User: A proline ringed by a nanobody's aromatic side chains stands out at this site on the Roadblock/LAMTOR2 domain-containing protein from Chloroflexineae.

The target sequence is: MNVTTILNETITSVKGAQFAGIVGTDGLGVAMAYHPATAELDLDIELAELELAELASRATAAAARIGAGFVRDLVIETDVLLMLAIQIMPGYYGVLGVLSEMANLGKARFALQAMVERLRTEL

The starting nanobody is: EVQLLESGGGEVQPGGSLRLSCAASGFAVSSHWTSWYRQAPGKQREWVSTILSEGFTFYAESVKGRFTISRDNAKNTLYLQMSSLRAEDTAVYYCAKLDLEDGYPRKDTKKYWGQGTLVTVKP

Computed backbone of the complex, before any changes:
């Protein structure tokens, strides 16, 4: 019930945020919310979600192979989009995508961490 | 048939207020993303505000704190309350229904438009 509310509130709290959600490393999306202005962009947000899930899965496997423990967060900054993933629980990541031109990495990371903490109490 | 009819436009002084209405038929405003856009003379149409089917509201940075989107589900009507109006708010205002084909807002998301209502803020 409150998952969608948490996602939308996270989007409104971060200038430039385009999407927020929960993705599973097995490729199954759990929940996603989108900023309406995303419809004005020439971006494939659905593919960005899938690519983030895949990258989180590969990073997890790589960390395990080298004995580095769990991946705490993943940050990908491109010319257009800053994308972050933070682990909620094994196999599930909270994700946040923010327009790079408007992004502040520290604020985005803080907001995503807060989102993840809220999601843990609901899951 | 989807129909959208805007009204409430007019001429105002800087700092003034107006309330725009959009009477909708052929769909329920409570079940869809509905938005306001505007187009100033010689400019491209730009997004102003959206209310999601679940009731969350989003605003363009240029209008945050001055404009409020709302709806009356019983009258099937979308509203835009505009306050602290400025000369740069002069535009034809359009309401729109967004057709989210696969649940993802994209640049090619089909939009249904009204005919628009003119708002003029005098210098």
């Amino acid at each position: 019930m409150n998952v969608t509310t948490i996602l939308n509130e996270t989007i409104t709290s971060v200038k430039g945020a385009q999407f927020a959600g929960i993705v599973g490393t097995d490729g199954l999306g759990v929940a996603m919310a989108y900023h309406p202005a995303t419809a004005e962009l020439d971006l494939d947000i659905e593919l960005a979600e899938l690519e983030l899930a895949e990258l989180a899965s590969r990073a997890t496997a790589a960390a395990a192979r080298i004995g580095a423990g769990f991946v705490r967060d993943l940050v990908i900054e491109t010319d257009v989009l800053l994308m972050l993933a933070i682990q909620i629980m094994p196999g599930y990541y909270g994700v946040l995508g923010v327009l790079s031109e408007m992004a502040n990495l520290g604020k985005a990371r803080f907001a995503l961490q807060a989102m993840v903490e809220r999601l843990r109490t609901e899951l | 048939e989807v129909q959208l009819l805007e009204s409430g436009g007019g001429e105002v002084q800087p700092g003034g207020s107006l309330r725009l209405s959009c009477a909708a038929s052929g769909f329920a405003v409570s079940s869809h993303w509905t938005s306001w856009y505007r187009q100033a003379p010689g400019k491209q149409r730009e997004w102003v505000s959206t209310i999601l089917s679940e009731g969350f509201t989003f605003y363009a940075e240029s209008v945050k704190g001055r404009f409020t989107i709302s709806r009356d589900n019983a009258k099937n009507t979308l509203y835009l309350q505009m306050s602290s109006l400025r000369a740069e708010d002069t535009a034809v205002y359009y309401c729109a229904k967004l057709d989210l084909e696969d649940g993802y807002p994209r640049k090619d998301t089909k939009k249904y438009w009204g005919q628009g209502t003119l708002v003029t803020v005098k210098p």

How do they meet?

Reply: All structures and outcomes here come from a structure prediction model, so real binding may differ. Numbering is sequential along each chain and follows no antibody scheme.

That proline is target Pro36, against which the binder sets Trp33, Trp47, Thr50 and Phe58. The binder's CDR2 loop lies along the target helix bearing Asn8 and Thr12, while CDR3 reaches target Tyr34, Ala39 and Glu46.

User: What does arginine in place of binder Tyr104 do?

Reply: This CDR3 tyrosine rests against target Tyr34 and Glu46. The replacement is predicted to improve binding greatly, and the result becomes the working design. Arginine keeps both contacts, adding a hydrogen bond to target Tyr34 and a salt bridge to Glu49. Its long, positively charged side chain probably suits this acidic patch better than a neutral ring.

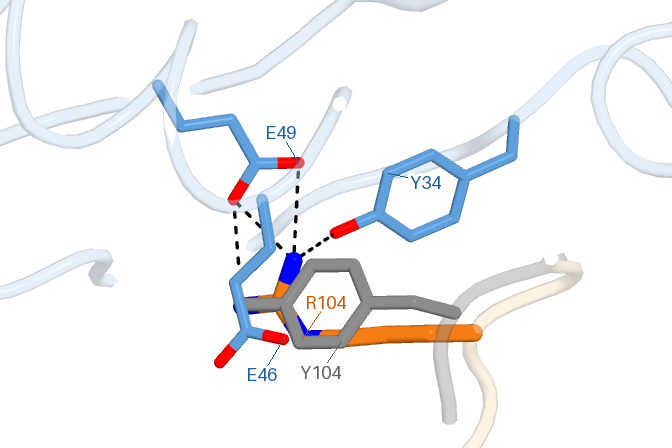
Arginine in place of binder Tyr104, with the old side chain gray, the new one orange, and target Tyr34, Glu46 and Glu49 blue. Each close-up shows one of several predicted models, with close polar atoms joined by dashes; the description keeps to bonds found in a majority of the models.

User: What about tryptophan in place of Leu98, glutamate in place of Asp99 and arginine in place of Lys111, all in CDR3?

Reply: Leu98 and Asp99 have no lasting contact with the target, while Lys111 pairs with target Glu40. The calculation favors this design, and all three replacements are carried forward. Trp98 reaches target Ala39, Arg111 keeps the salt bridge, and Glu99 still has no steady partner. Binder Lys107 gains a backbone hydrogen bond to target Ala39, though some packing elsewhere is lost. The larger tryptophan may fill unused space, but its contribution cannot be separated from the others.

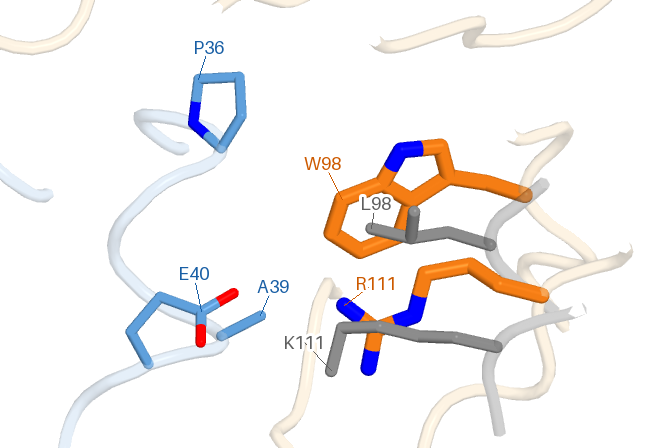
Arginine in place of binder Lys111 and tryptophan in place of Leu98, near target Pro36, Ala39 and Glu40.

User: And tyrosine in place of Glu54 in CDR2?

Reply: In the working design, Glu54 only grazes target Thr4. Tyrosine is expected to enhance affinity and is kept. It lies against target Thr4 and hydrogen-bonds to Asn8, while binder Phe56 trades contact with target Thr5 for Thr12. A ring tipped with a hydroxyl plausibly suits this polar helix by offering both packing and hydrogen bonding.

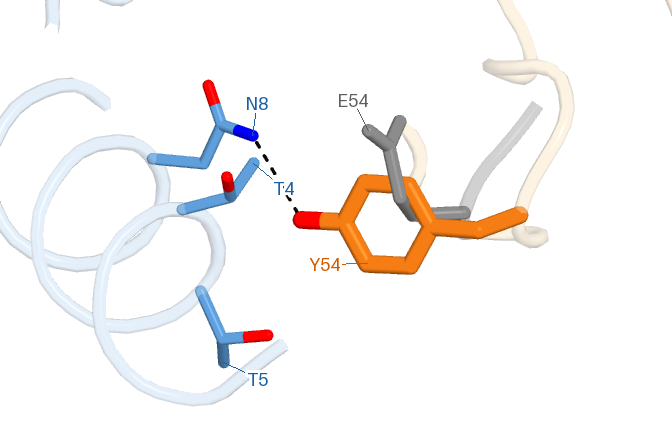
Tyrosine in place of binder Glu54, beside target Thr4, Thr5 and Asn8.

User: How does isoleucine in place of binder Pro105 fare?

Reply: This CDR3 proline sits against target Tyr34. The replacement is predicted to impair binding, so proline stays. Isoleucine also reaches target Ala39, but binder Lys107 loses its backbone hydrogen bond, and Arg104 loses a salt bridge that it makes with target Glu46 in the working design. Proline's rigidity may keep these neighbors in position.

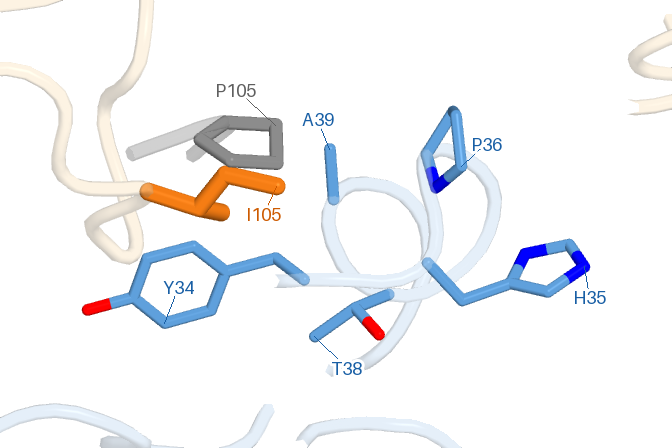
Isoleucine in place of binder Pro105, near target Tyr34, Thr38 and Ala39.

User: Suppose the binder has asparagine in place of Thr50, tyrosine in place of Leu52 and asparagine in place of Arg106?

Reply: In CDR2, Thr50 touches target Pro36 and Leu52 brushes target Asn8; in CDR3, Arg106 forms a salt bridge with target Glu46. This design is strongly disfavored by the calculation and is dropped. No reliable binding arrangement emerges, so contacts cannot show whether lost charge, crowding or something else is responsible.

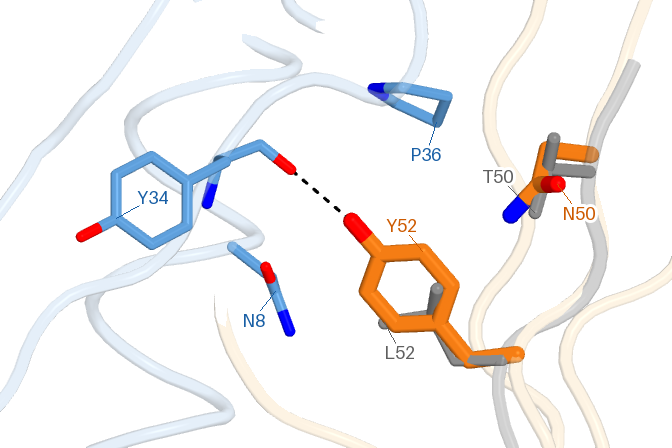
Tyrosine in place of binder Leu52 and asparagine in place of Thr50, with target Asn8, Tyr34 and Pro36.

User: What if CDR3 takes tyrosine in place of Trp98, arginine in place of Gly103 and valine in place of Arg106?

Reply: Trp98 leans on target Ala39, Gly103 skims target Tyr34, and Arg106 pairs with target Glu46. The combination is expected to reduce affinity sharply, leaving the working design unchanged. The nanobody cannot be placed with confidence. Valine cannot form a salt bridge, and losing glycine may restrict the loop, but neither effect is isolated.

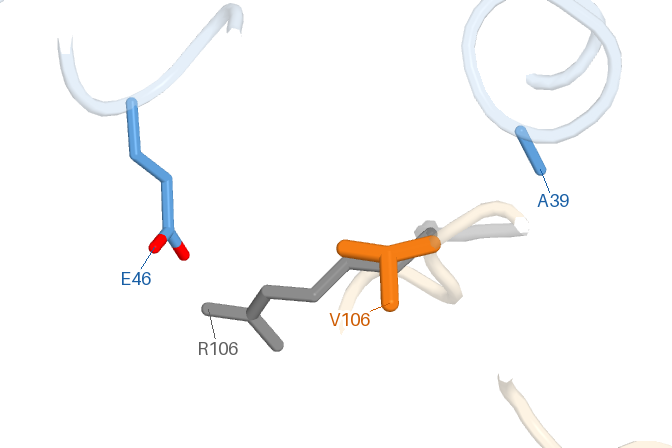
Valine in place of binder Arg106, with target Ala39 and Glu46.

User: How about a binder with threonine in place of Phe56, leucine in place of Trp98 and tyrosine in place of Arg111?

Reply: Phe56 covers target Asn8, Glu9 and Thr12, Trp98 meets target Ala39, and Arg111 pairs with target Glu40. Together the replacements are predicted to impair binding severely and are set aside. The complex is too uncertain for its contacts to be read. Removing two large rings and a charge could weaken both loops' hold at once.

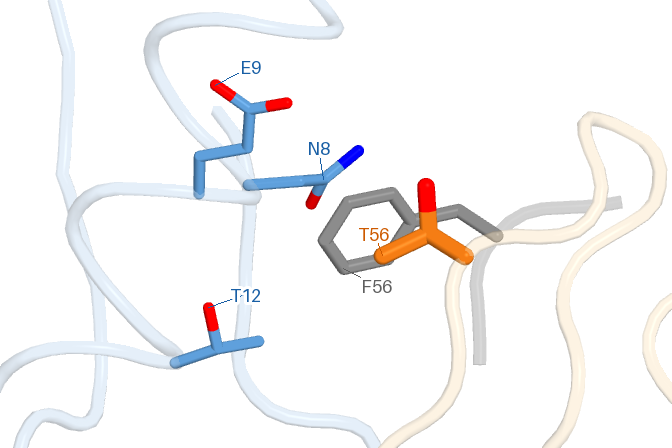
Threonine in place of binder Phe56, with target Asn8, Glu9 and Thr12.

User: What follows from asparagine in place of binder Tyr59, leucine in place of Arg104 and tyrosine in place of Arg106?

Reply: Tyr59, in CDR2, scarcely reaches target His35. Both arginines pair with target Glu46, and Arg104 also engages target Tyr34 and Glu49. The calculation heavily disfavors this design, so it is not kept. It yields no dependable complex; removing positive charge opposite the acidic patch is a plausible cause.

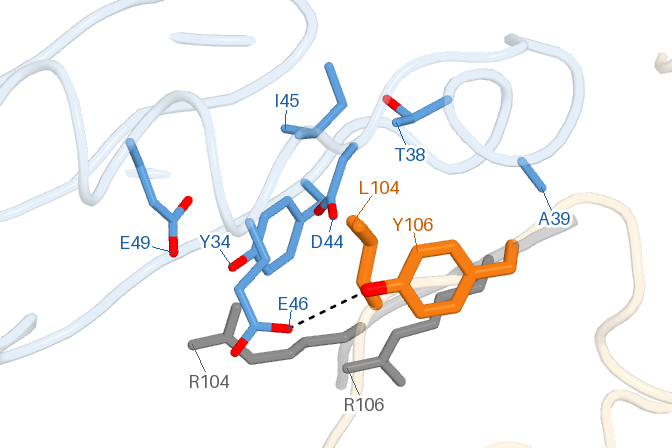
Leucine in place of binder Arg104 and tyrosine in place of Arg106, with target Tyr34, Glu46 and Glu49.

User: And phenylalanine in place of binder Arg106, on its own?

Reply: The arginine's contact is its salt bridge to target Glu46. This replacement is expected to reduce affinity greatly, and arginine remains. Phenylalanine lies against that glutamate without offering an opposite charge, and the nanobody shifts on the target. This suggests that the charge pair matters, and that its loss may have contributed in the earlier combinations lacking Arg106.

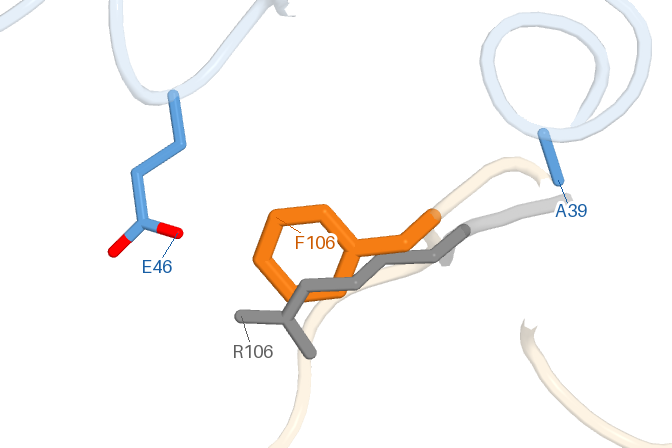
Phenylalanine in place of binder Arg106, near target Ala39 and Glu46.

User: What happens with leucine in place of binder Phe56?

Reply: The ring spans target Asn8, Glu9 and Thr12. Leucine is strongly disfavored by the calculation and is not adopted. Of those partners it keeps only Asn8, while binder Tyr54 loses its packing against target Thr4, as does Phe58 against target Asn8. Being hydrophobic seems insufficient here: a broad, flat ring probably covers the helix and supports its aromatic neighbors.

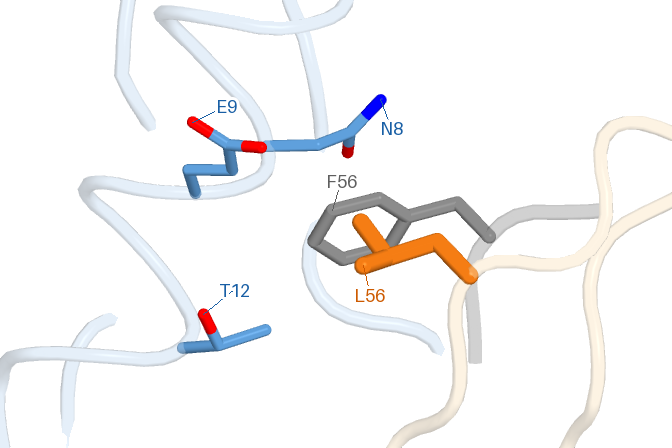
Leucine in place of binder Phe56, beside target Asn8, Glu9 and Thr12.

User: What does tyrosine in place of binder Pro105 give?

Reply: Proline touches only target Tyr34. Tyrosine is predicted to impair binding greatly, so the working design stands. The new ring adds contact with target Ala39, but binder Arg104 loses its packing against target Tyr34 and Glu46, along with the Glu46 salt bridge. The added bulk appears to displace a more valuable neighbor.

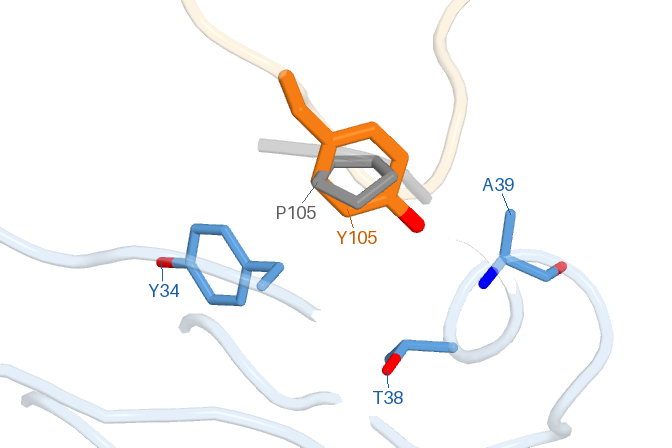
Tyrosine in place of binder Pro105, with the old binder laid onto the new pose, near target Tyr34, Thr38 and Ala39.

User: And methionine in place of binder Pro105?

Reply: Here a flexible chain replaces the compact ring on target Tyr34. The calculation disfavors it, though less than tyrosine, and proline is retained. Methionine reaches target Tyr34, Thr38 and Ala39, yet binder Arg104 loses packing. Isoleucine, tyrosine and methionine each touch more of the target while disturbing that arginine, which supports a loop-shaping role for proline.

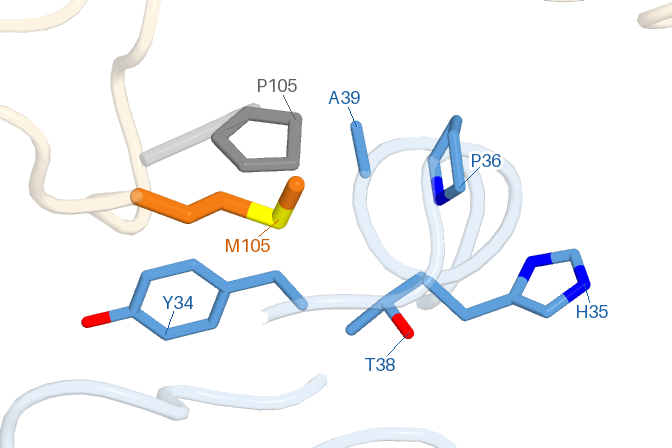
Methionine in place of binder Pro105, near target Tyr34, Thr38 and Ala39.

User: How does the design respond to leucine in place of binder Arg111?

Reply: This CDR3 arginine forms a salt bridge with target Glu40. Leucine is expected to reduce affinity steeply and is discarded. It finds no stable partner, and Tyr37 in the binder's framework also loses its hydrogen bond to target Glu40. The positive charge may both attract that glutamate and position it for the tyrosine.

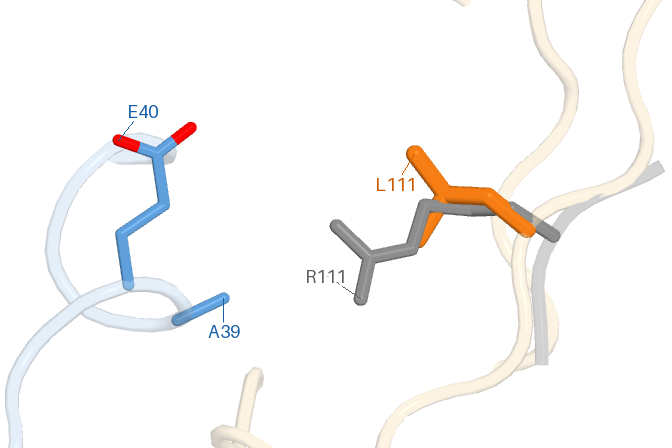
Leucine in place of binder Arg111, with target Ala39 and Glu40.

User: In CDR2, what about histidine in place of Leu52, threonine in place of Tyr54 and histidine in place of Phe58?

Reply: Leu52 grazes target Asn8, Tyr54 engages target Thr4 and Asn8, and Phe58 nestles among target Asn8, Ile11, Thr12, His35 and Pro36. This set is predicted to impair binding severely and is left out. His52 makes only glancing contacts, Thr54 makes none that persist, and His58 keeps just target Pro36. The binder also loses polar links to target Glu40 and Asp42. Smaller, more polar residues at 54 and 58 probably leave the helix poorly covered, though no single replacement can be blamed.

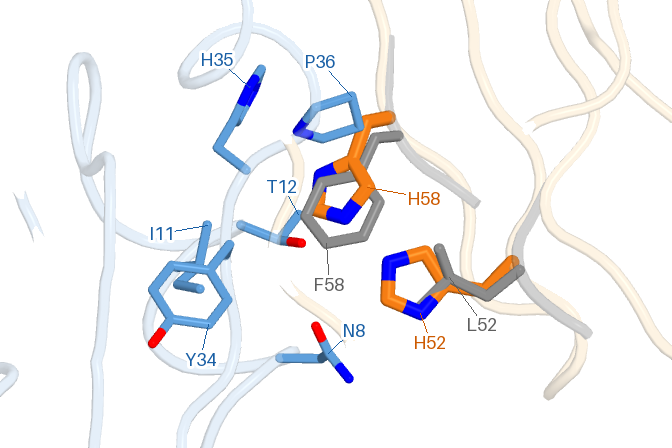
Histidines in place of binder Phe58 and Leu52, near target Asn8, Ile11, Thr12, Tyr34, His35 and Pro36.

User: What is the effect of methionine in place of binder Arg104?

Reply: The arginine hydrogen-bonds to target Tyr34 and pairs with Glu46 and Glu49. Methionine is expected to reduce affinity, so arginine stays. The new chain fits against target Tyr34, Ile45 and Glu46, without the hydrogen bond or salt bridges. It seems to mimic arginine's long stem but not its charged tip.

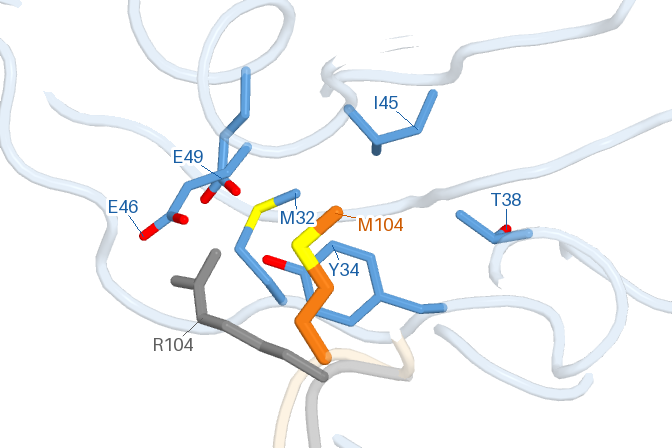
Methionine in place of binder Arg104, near target Tyr34, Ile45, Glu46 and Glu49.

User: And a binder with glutamine in place of Tyr54, tryptophan in place of Arg104 and leucine in place of Arg106?

Reply: Tyr54 meets target Thr4 and Asn8, while the arginines between them hold target Tyr34, Glu46 and Glu49. The calculation strongly disfavors this design, and it is not carried forward. There is no trustworthy arrangement to inspect, but the outcome is consistent with the predicted cost of replacing either arginine alone.

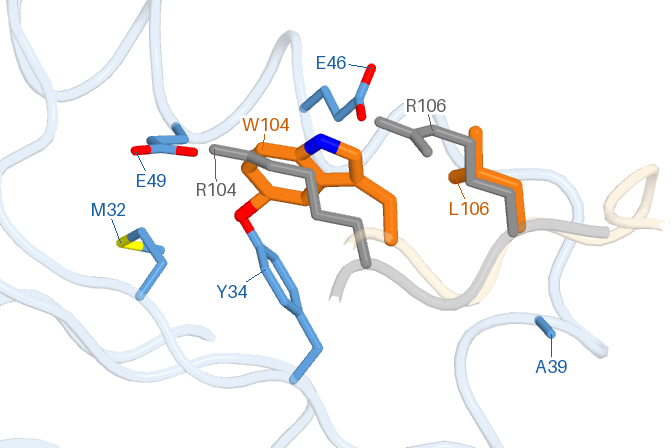
Tryptophan in place of binder Arg104 and leucine in place of Arg106, with target Tyr34, Glu46 and Glu49.

User: Which design comes out best overall?

Reply: It is the working design, with tyrosine in place of Glu54, tryptophan in place of Leu98, glutamate in place of Asp99, arginine in place of Tyr104 and arginine in place of Lys111. Together these are predicted to improve binding greatly over the start, with a confidently modelled interface.

Its sequence is: EVQLLESGGGEVQPGGSLRLSCAASGFAVSSHWTSWYRQAPGKQREWVSTILSYGFTFYAESVKGRFTISRDNAKNTLYLQMSSLRAEDTAVYYCAKWELEDGRPRKDTKRYWGQGTLVTVKP

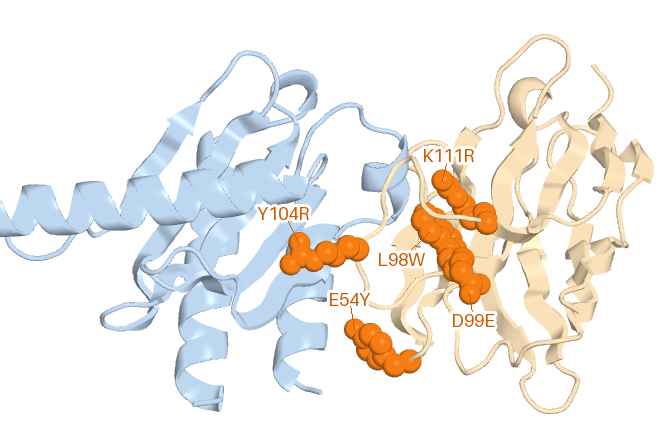
The whole final complex, with the target pale blue, the binder pale orange and side chains that differ from the start as orange spheres.

User: So what does this target want from a binder?

Reply: The predictions favor positive charges in CDR3 facing the target's glutamates: Arg104 for Glu46 and Glu49, Arg106 for Glu46, and Arg111 for Glu40. They also favor proline at binder position 105, probably to keep Arg104 in place.

In CDR2 they favor aromatic rings along the target helix, with Tyr54 at Thr4 and Asn8, and Phe56 across Asn8, Glu9 and Thr12. Binder Phe58 spans that helix and target Pro36, and Trp98 covers target Ala39, but both are assessed only in combinations.

By these predictions, the things to avoid are neutral residues in place of those arginines, smaller side chains in place of the CDR2 rings, and extra packing at position 105 that costs its neighbors their contacts.